Designing a nanobody against rubrerythrin

Our target is rubrerythrin from Spirochaetota, possibly a single domain of it: MDFIDVAILMEIEGENFYRDLILKTSNAGLKSILTMLADDEVKHRILFEKMKKSEKIEITISQTGIKAIEIFKEENKNDFIKSINQIQVYESVLKLEKESIDLYTAEVNKANNATQKEVIISIINEEKKHYELIEYIIDLVSKPQRWVEHAEFTIKEEY

Our starting nanobody, numbered sequentially along its chain: QVQLVESGGGLVQAGGSLRLSCAASGRTSSIGIMGWFRQAPGKEREFVAAIYLSTDYTYYADSVKGRFTISRDNAKNTVYLQMNSLKPEDTAVYYCAARLPGLFGILNLENYYWGQGTQVTVSS

A model of the two together, with the target as the first chain:
Amino acid sequence: MDFIDVAILMEIEGENFYRDLILKTSNAGLKSILTMLADDEVKHRILFEKMKKSEKIEITISQTGIKAIEIFKEENKNDFIKSINQIQVYESVLKLEKESIDLYTAEVNKANNATQKEVIISIINEEKKHYELIEYIIDLVSKPQRWVEHAEFTIKEEY
Amino acid sequence: QVQLVESGGGLVQAGGSLRLSCAASGRTSSIGIMGWFRQAPGKEREFVAAIYLSTDYTYYADSVKGRFTISRDNAKNTVYLQMNSLKPEDTAVYYCAARLPGLFGILNLENYYWGQGTQVTVSS
């Protein structure tokens, strides 16, 4: 399988992890975050499919990180944290995000096409934000005191 | 544990059709993906098609796209493979496979439960 086919599969797997979590999550705020993450994976799959077909691509910036912070500010801490279940699925999608970042970074380093490079870099940046957001959610299970501190974390790093 | 039972294999002429079924039993609520692999004599087991149970997303090997369709019946925990426009090179033992959620890599054979297989033979 070439790079683009592997990338399409990785985005499909990522969407499925998020949709599985959505089905098993009761808190509306967490559902919204997981829904935005799943929708970002669909966007990435479509971008890779367009690359495969040599179609014109327009890059858009995901709003998932910014909107997730707004949700954390509005949600009840205890209700949100209690709704986090299926930790093994969260850990599996975290691992998938890491592997996607590594795979796509290696491809960017080899790529000769400037337009394809820009698309892949945009996806890498969004997957890094996905990684940080999922890592924060996992961390809340064992360290709920990080709720307020981590709600600001993604704003200060790269937005 | 999960048990998988295939049916619907047989002998068919090239250009014909077959429909395979796979019934899952046991702890089926934990299954995240069901699909089909095939193995021709002297070859490695190869991916054919899968369906993701959370999204109903379907994925196909390039060699079968447009000819094969995977579908499911949730009420019966059953997955189907409709095989159209069959070719002699489709001759193989077809295995139903089920993967738990939380595992990734559609080609990672170690993460699947397997059926016994059903023979499909396509003659000229």
């Amino acid at each position: 399988m070439d790079f683009i086919d592997v990338a399409i599969l990785m985005e499909i797997e990522g969407e499925n992890f998020y949709r599985d979590l959505i089905l098993k999550t009761s808190n509306a705020g967490l559902k919204s975050i997981l829904t935005m993450l799943a929708d970002d994976e669909v966007k990435h799959r479509i971008l890779f499919e367009k690359m495969k077909k040599s179609e014109k691509i327009e890059i858009t910036i995901s709003q998932t990180g910014i909107k997730a912070i707004e949700i954390f500010k509005e949600e009840n801490k205890n209700d949100f944290i209690k709704s986090i279940n299926q930790i093994q699925v969260y850990e599996s999608v975290l691992k998938l995000e890491k592997e996607s970042i590594d795979l796509y970074t290696a491809e960017v380093n080899k790529a000769n096409n400037a337009t394809q490079k820009e698309v892949i870099i945009s996806i890498i940046n969004e997957e890094k934000k996905h990684y940080e957001l999922i890592e924060y959610i996992i961390d809340l299970v064992s360290k709920p005191q990080r709720w307020v501190e981590h709600a600001e974390f993604t704003i200060k790093e790269e937005y | 544990q999960v048990q998988l039972v295939e049916s619907g294999g047989g002998l068919v002429q090239a250009g014909g059709s077959l429909r395979l079924s796979c019934a899952a039993s046991g702890r089926t609520s934990s299954i995240g993906i069901m699909g089909w692999f095939r193995q021709a004599p002297g070859k490695e087991r190869e991916f054919v098609a899968a369906i993701y149970l959370s999204t109903d997303y379907t994925y196909y090997a390039d060699s079968v796209k447009g000819r094969f369709t995977i579908s499911r019946d949730n009420a019966k925990n059953t997955v189907y493979l409709q095989m159209n426009s069959l070719k002699p090179e489709d001759t193989a033992v077809y295995y139903c496979a089920a993967r738990l959620p939380g595992l990734f890599g559609i080609l990672n054979l170690e993460n699947y439960y397997w059926g016994q297989g059903t023979q499909v033979t396509v003659s000229s």

The structures and binding outcomes here are all computed predictions, and none has been measured.

1. We begin with L to E at position 103 and L to E at position 109, which together are predicted to weaken binding. In the binder's CDR3, L103 only grazes the target's E13 and F17, while L109 has no steady contact. The mutant cannot be placed reliably. A negative charge near E13 may be unwelcome, but we cannot separate the two mutations.

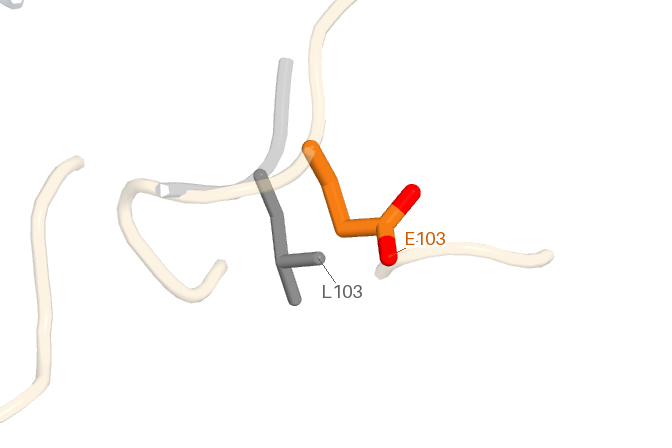
L to E at position 103, with no target residue close enough to draw; close-ups show old side chains in gray, new ones in orange and target residues in blue. Dashes in these pictures mark polar contacts in a single prediction; a bond that most other predictions lack is treated as absent in the text.

2. Next we assess P to I at position 101, and this binder is predicted to outperform the working design. The CDR3 proline brushes the target's D20, and isoleucine also just reaches its V89. A little extra nonpolar contact may explain the gain. We keep I101.

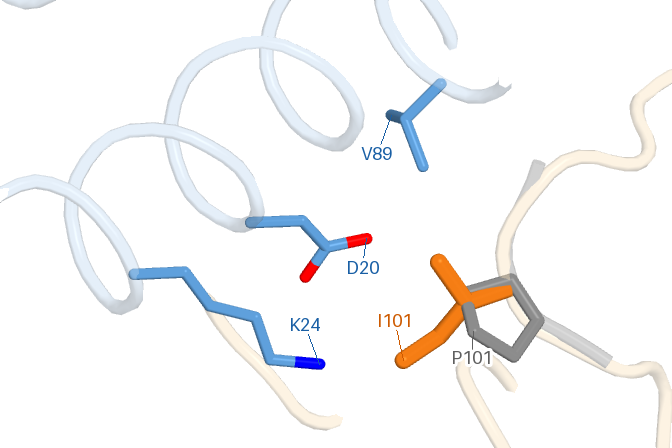
P to I at position 101, with target D20, K24 and V89.

3. Once F to D at position 104 is made, the modelled interaction is undermined. This CDR3 phenylalanine rests against the target's E13, F17, K95, L96 and E99. Aspartate forms a salt bridge with K95 instead, and the binder adopts another pose. An ion pair seems a poor exchange for that broad ring contact, so F104 stays.

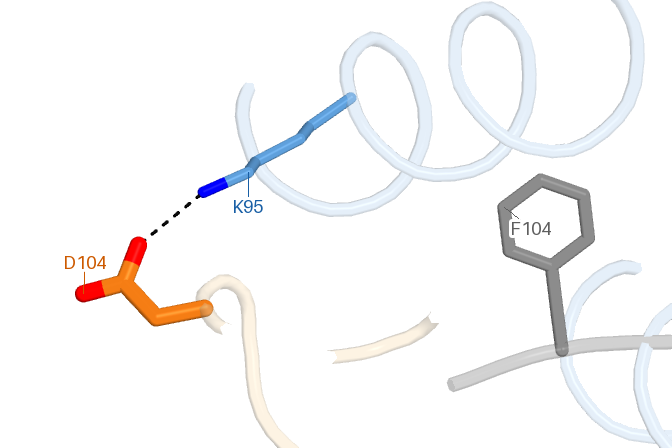
F to D at position 104, with target K95 and the old binder laid onto the new pose.

4. Put into the working design, I to W at position 101 greatly loosens predicted binding. Isoleucine lightly touches the target's D20 and V89, whereas with tryptophan no dependable pose emerges. The large, rigid ring probably does not fit, and we stay with isoleucine.

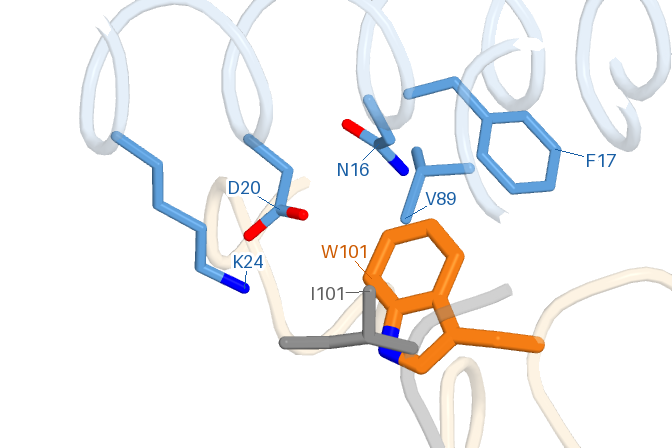
I to W at position 101, with target N16, F17, D20, K24 and V89.

5. This round pairs T to E at position 55 with F to E at position 104, and the computed verdict is strongly affinity-reducing. T55, in the binder's CDR2, leans on the target's R19, so glutamate might have found an opposite charge there. But the ring at 104 is gone again, and the complex cannot be modelled with confidence. Losing that ring is a likely contributor, though neither mutation is isolated.

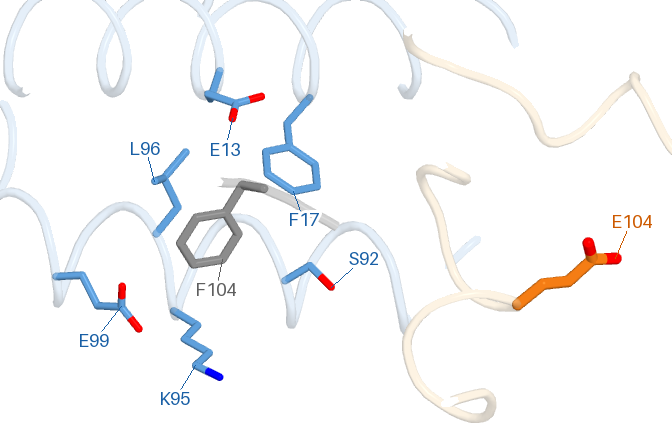
F to E at position 104, laid onto the earlier design's pose, with target E13, F17, S92, K95, L96 and E99.

6. The variant with T to W at position 55 and L to I at position 103 is predicted to be roughly affinity-neutral. Tryptophan extends the contact from the target's R19 to E15 and N16, hydrogen-bonding to N16, while isoleucine grazes E13 and F17 as leucine does. The binder's Y59 also gains target I12, and its L107 gains target L9. More contact need not mean a better design, and we keep neither mutation.

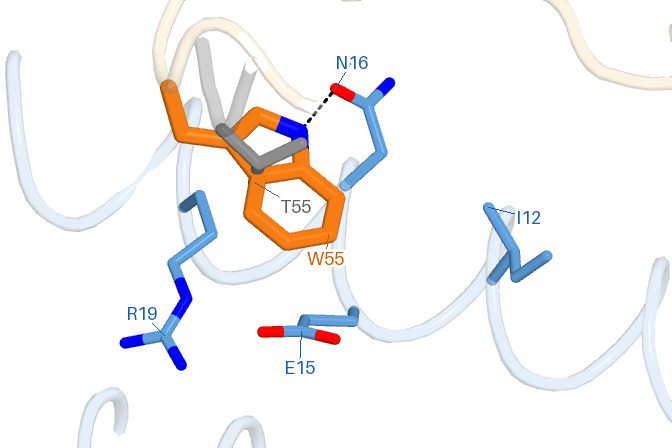
T to W at position 55, with target I12, E15, N16 and R19.

7. Y to F at position 57 with Y to R at position 59 is predicted to weaken binding sharply. In CDR2, Y57 lies against the target's I12 and R45, and Y59 against its L9. The mutant has no trustworthy pose. Arginine may suit that nonpolar leucine poorly, although the lost hydroxyl at 57 could matter too.

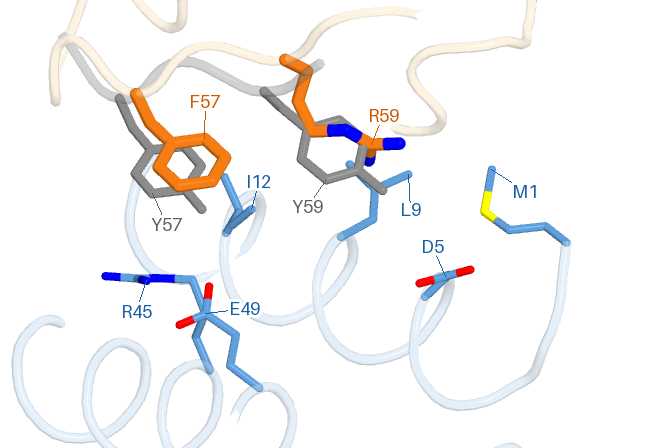
Y to F at position 57 and Y to R at position 59, with target M1, D5, L9, I12, R45 and E49.

8. Now we assess G to S at position 32, and the binder is predicted to outperform the working design by a wide margin. The CDR1 glycine has no steady contact, but serine hydrogen-bonds to the target's N16 and D20. Elsewhere, binder S54, T55 and I101 settle against target R19, E15 and V89, respectively. A small hydroxyl suits this polar patch, and replacing glycine may also steady the loop. We carry S32 forward.

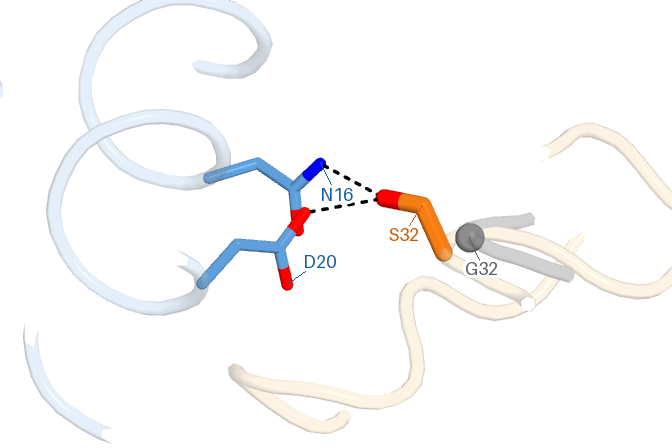
G to S at position 32, with target N16 and D20.

9. Once I to G at position 101 is made, the computed interaction is badly undermined. Isoleucine sits against the target's D20 and V89; glycine holds neither, and the pose changes. With tryptophan also faring poorly, this position seems to want a medium-sized nonpolar side chain.

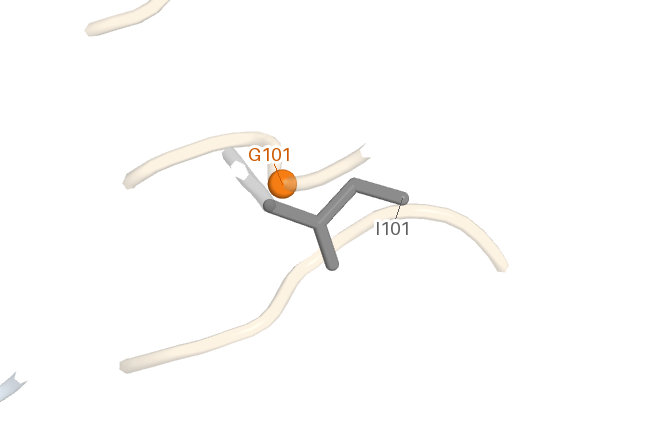
I to G at position 101, with the old binder laid onto the new pose and no target residue close enough to draw.

10. Introduced into the working design, I to K at position 33 greatly loosens predicted binding. This CDR1 isoleucine makes no steady target contact, yet lysine leaves the pose uncertain. Lost contacts cannot explain that, so perhaps the nonpolar side chain supports the binder's own loops.

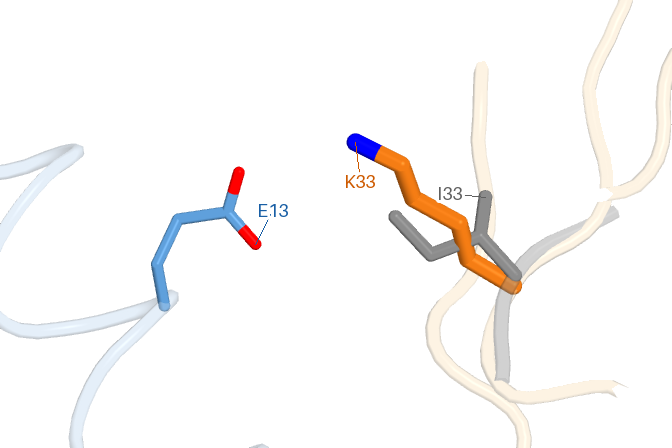
I to K at position 33, laid onto the earlier design's pose, with target E13.

11. The next mutation is S to L at position 29, and it is predicted to reduce affinity. With either residue, the CDR1 backbone hydrogen-bonds to the target's K24. The contacts do not account for the difference, and we retain serine.

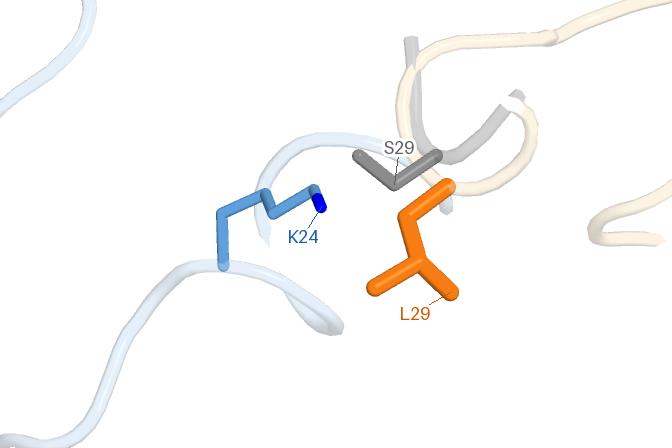
S to L at position 29, with target K24.

12. The variant with Y to D at position 52 and Y to R at position 57 shows a large drop in modelled affinity. In CDR2, Y52 covers the target's I12, E13 and N16 and hydrogen-bonds to E13, while Y57 meets I12. In an altered pose, both new residues hydrogen-bond to N16, and the arginine lies against target R19. These bonds apparently cannot replace what the rings provide on I12 and E13.

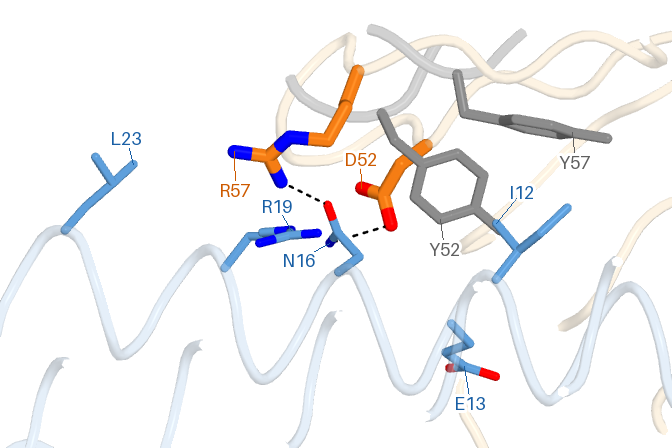
Y to D at position 52 and Y to R at position 57, with target I12, E13, N16, R19 and L23.

13. I to V at position 33 with I to L at position 106 is predicted to strengthen binding. Valine just reaches the target's N16, where isoleucine has no steady contact. In CDR3, I106 by now only skims target E13, whereas leucine meets L9 and makes a backbone hydrogen bond to E13. Both mutations keep their nonpolar character while adjusting shape. Either could be responsible, and we keep both.

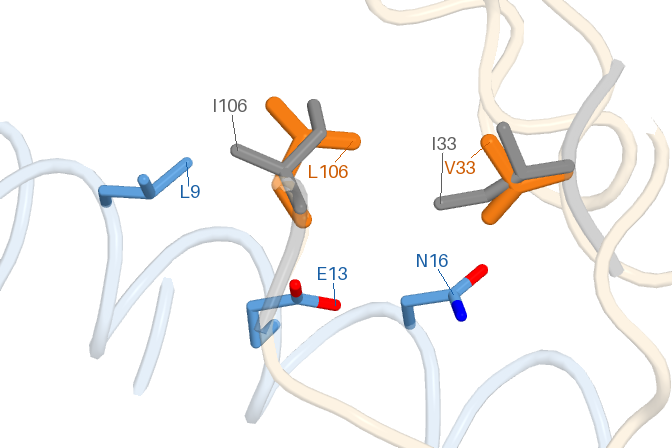
I to V at position 33 and I to L at position 106, with target L9, E13 and N16.

14. We assess V to A at position 33, and the binder is predicted to fall far below the working design. Valine's touch on the target's N16 is faint, yet with alanine no reliable complex appears. Taken with the lysine result, this suggests that the binder needs branched, nonpolar bulk here to hold its shape.

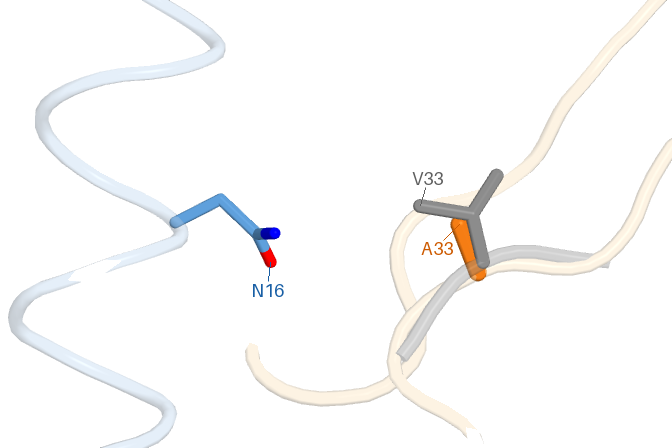
V to A at position 33, laid onto the earlier design's pose, with target N16.

15. Once G to A at position 105 is made, the predicted interaction is severely undermined. The glycine's backbone hydrogen bond to the target's E13 fades to a glancing contact, and binder S29 loses its bond to target K24. Even a methyl group may crowd this spot or disfavor the turn that CDR3 needs.

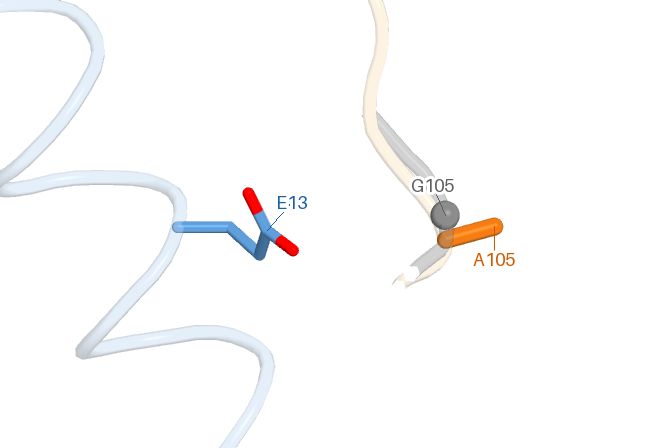
G to A at position 105, with target E13.

16. Built into the working design, S to A at position 54 and Y to Q at position 57 tighten predicted binding. In CDR2, alanine stays against the target's R19 and D20 but gives up serine's hydrogen bond to D20. Glutamine keeps target I12, drops R45 and hydrogen-bonds to N16. Binder T55 also bonds to N16 while leaving E15, and binder S32 loses its bonds to N16 and D20. Those earlier bonds therefore look dispensable, perhaps because CDR2 now satisfies N16. We keep the pair, without crediting either alone.

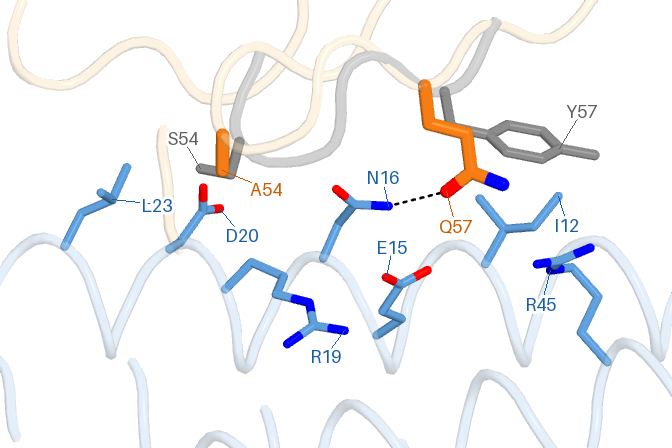
S to A at position 54 and Y to Q at position 57, with target I12, E15, N16, R19, D20, L23 and R45.

17. Here we have Y to F at position 59 and L to I at position 106, predicted together to reduce affinity. Phenylalanine keeps the target's L9 but loses I12. Isoleucine, like leucine, contacts L9 and bonds to E13 through its backbone. The visible loss is at 59, though the reversal at 106 may contribute.

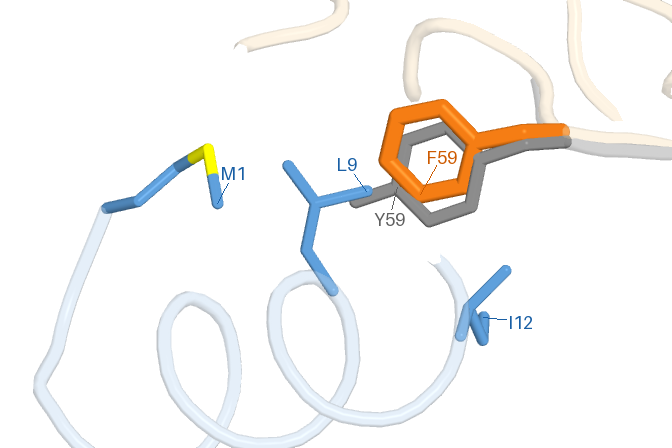
Y to F at position 59, with target M1, L9 and I12.

18. The variant with S to Y at position 32 and I to K at position 101 is strongly affinity-reducing in the prediction. Serine only skirts the target's D20, while tyrosine reaches its F17. Lysine loses isoleucine's hold on target D20 and V89, and the pose shifts. Binder F47, Y59 and F104 gain target L9, E15 and S92, respectively, but binder A54, Q57 and Y59 lose target R19, I12 and L9. Extra bulk at 32, charge at 101, or both may displace the binder.

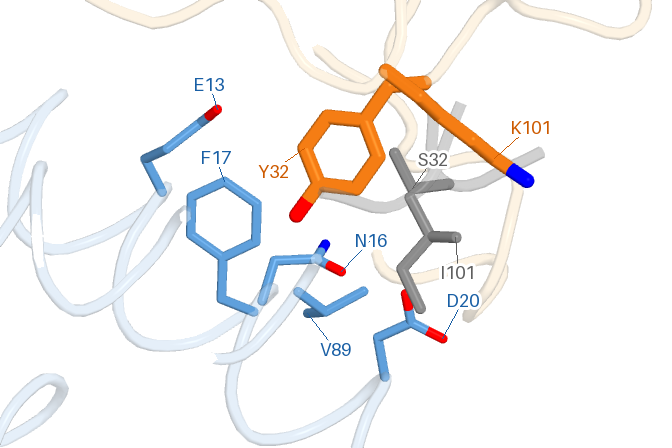
S to Y at position 32 and I to K at position 101, with target E13, N16, F17, D20 and V89.

The best design overall comes from round 16 and carries S32, V33, A54, Q57, I101 and L106. It is predicted to bind far better than the start, with a confidently modelled interface.

Here is its sequence: QVQLVESGGGLVQAGGSLRLSCAASGRTSSISVMGWFRQAPGKEREFVAAIYLATDQTYYADSVKGRFTISRDNAKNTVYLQMNSLKPEDTAVYYCAARLIGLFGLLNLENYYWGQGTQVTVSS

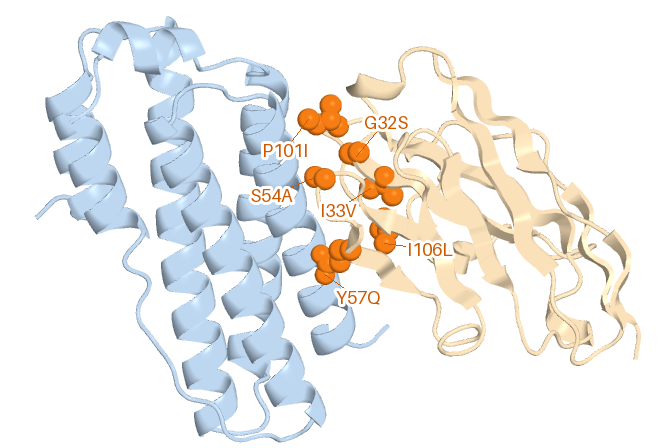
The whole final complex, with the target in pale blue, the binder in pale orange and side chains that differ from the start as orange spheres.

So what does this largely helical site want? In CDR3, the predictions favor an aromatic ring at 104 against target F17, K95, L96 and E99, and a medium-sized nonpolar residue at 101 beside target D20 and V89. They favor glycine at 105, whose backbone joins binder L106, Y52 and the R99 salt bridge in holding target E13.

In CDR2, the favored design has tyrosines at 52 and 59 over target I12 and its neighbors, neutral polar T55 and Q57 bonding to target N16, and a small A54 beside target R19 and D20. In CDR1, the predictions favor serine at 29 and 32 and a branched nonpolar residue at 33, despite its slight contact.

They argue against enlarging 105, shrinking 33 to alanine, or making 101 very large or very small. They also argue against trading nonpolar or aromatic side chains for charges: every round that does so lowers predicted binding, even when a new salt bridge forms.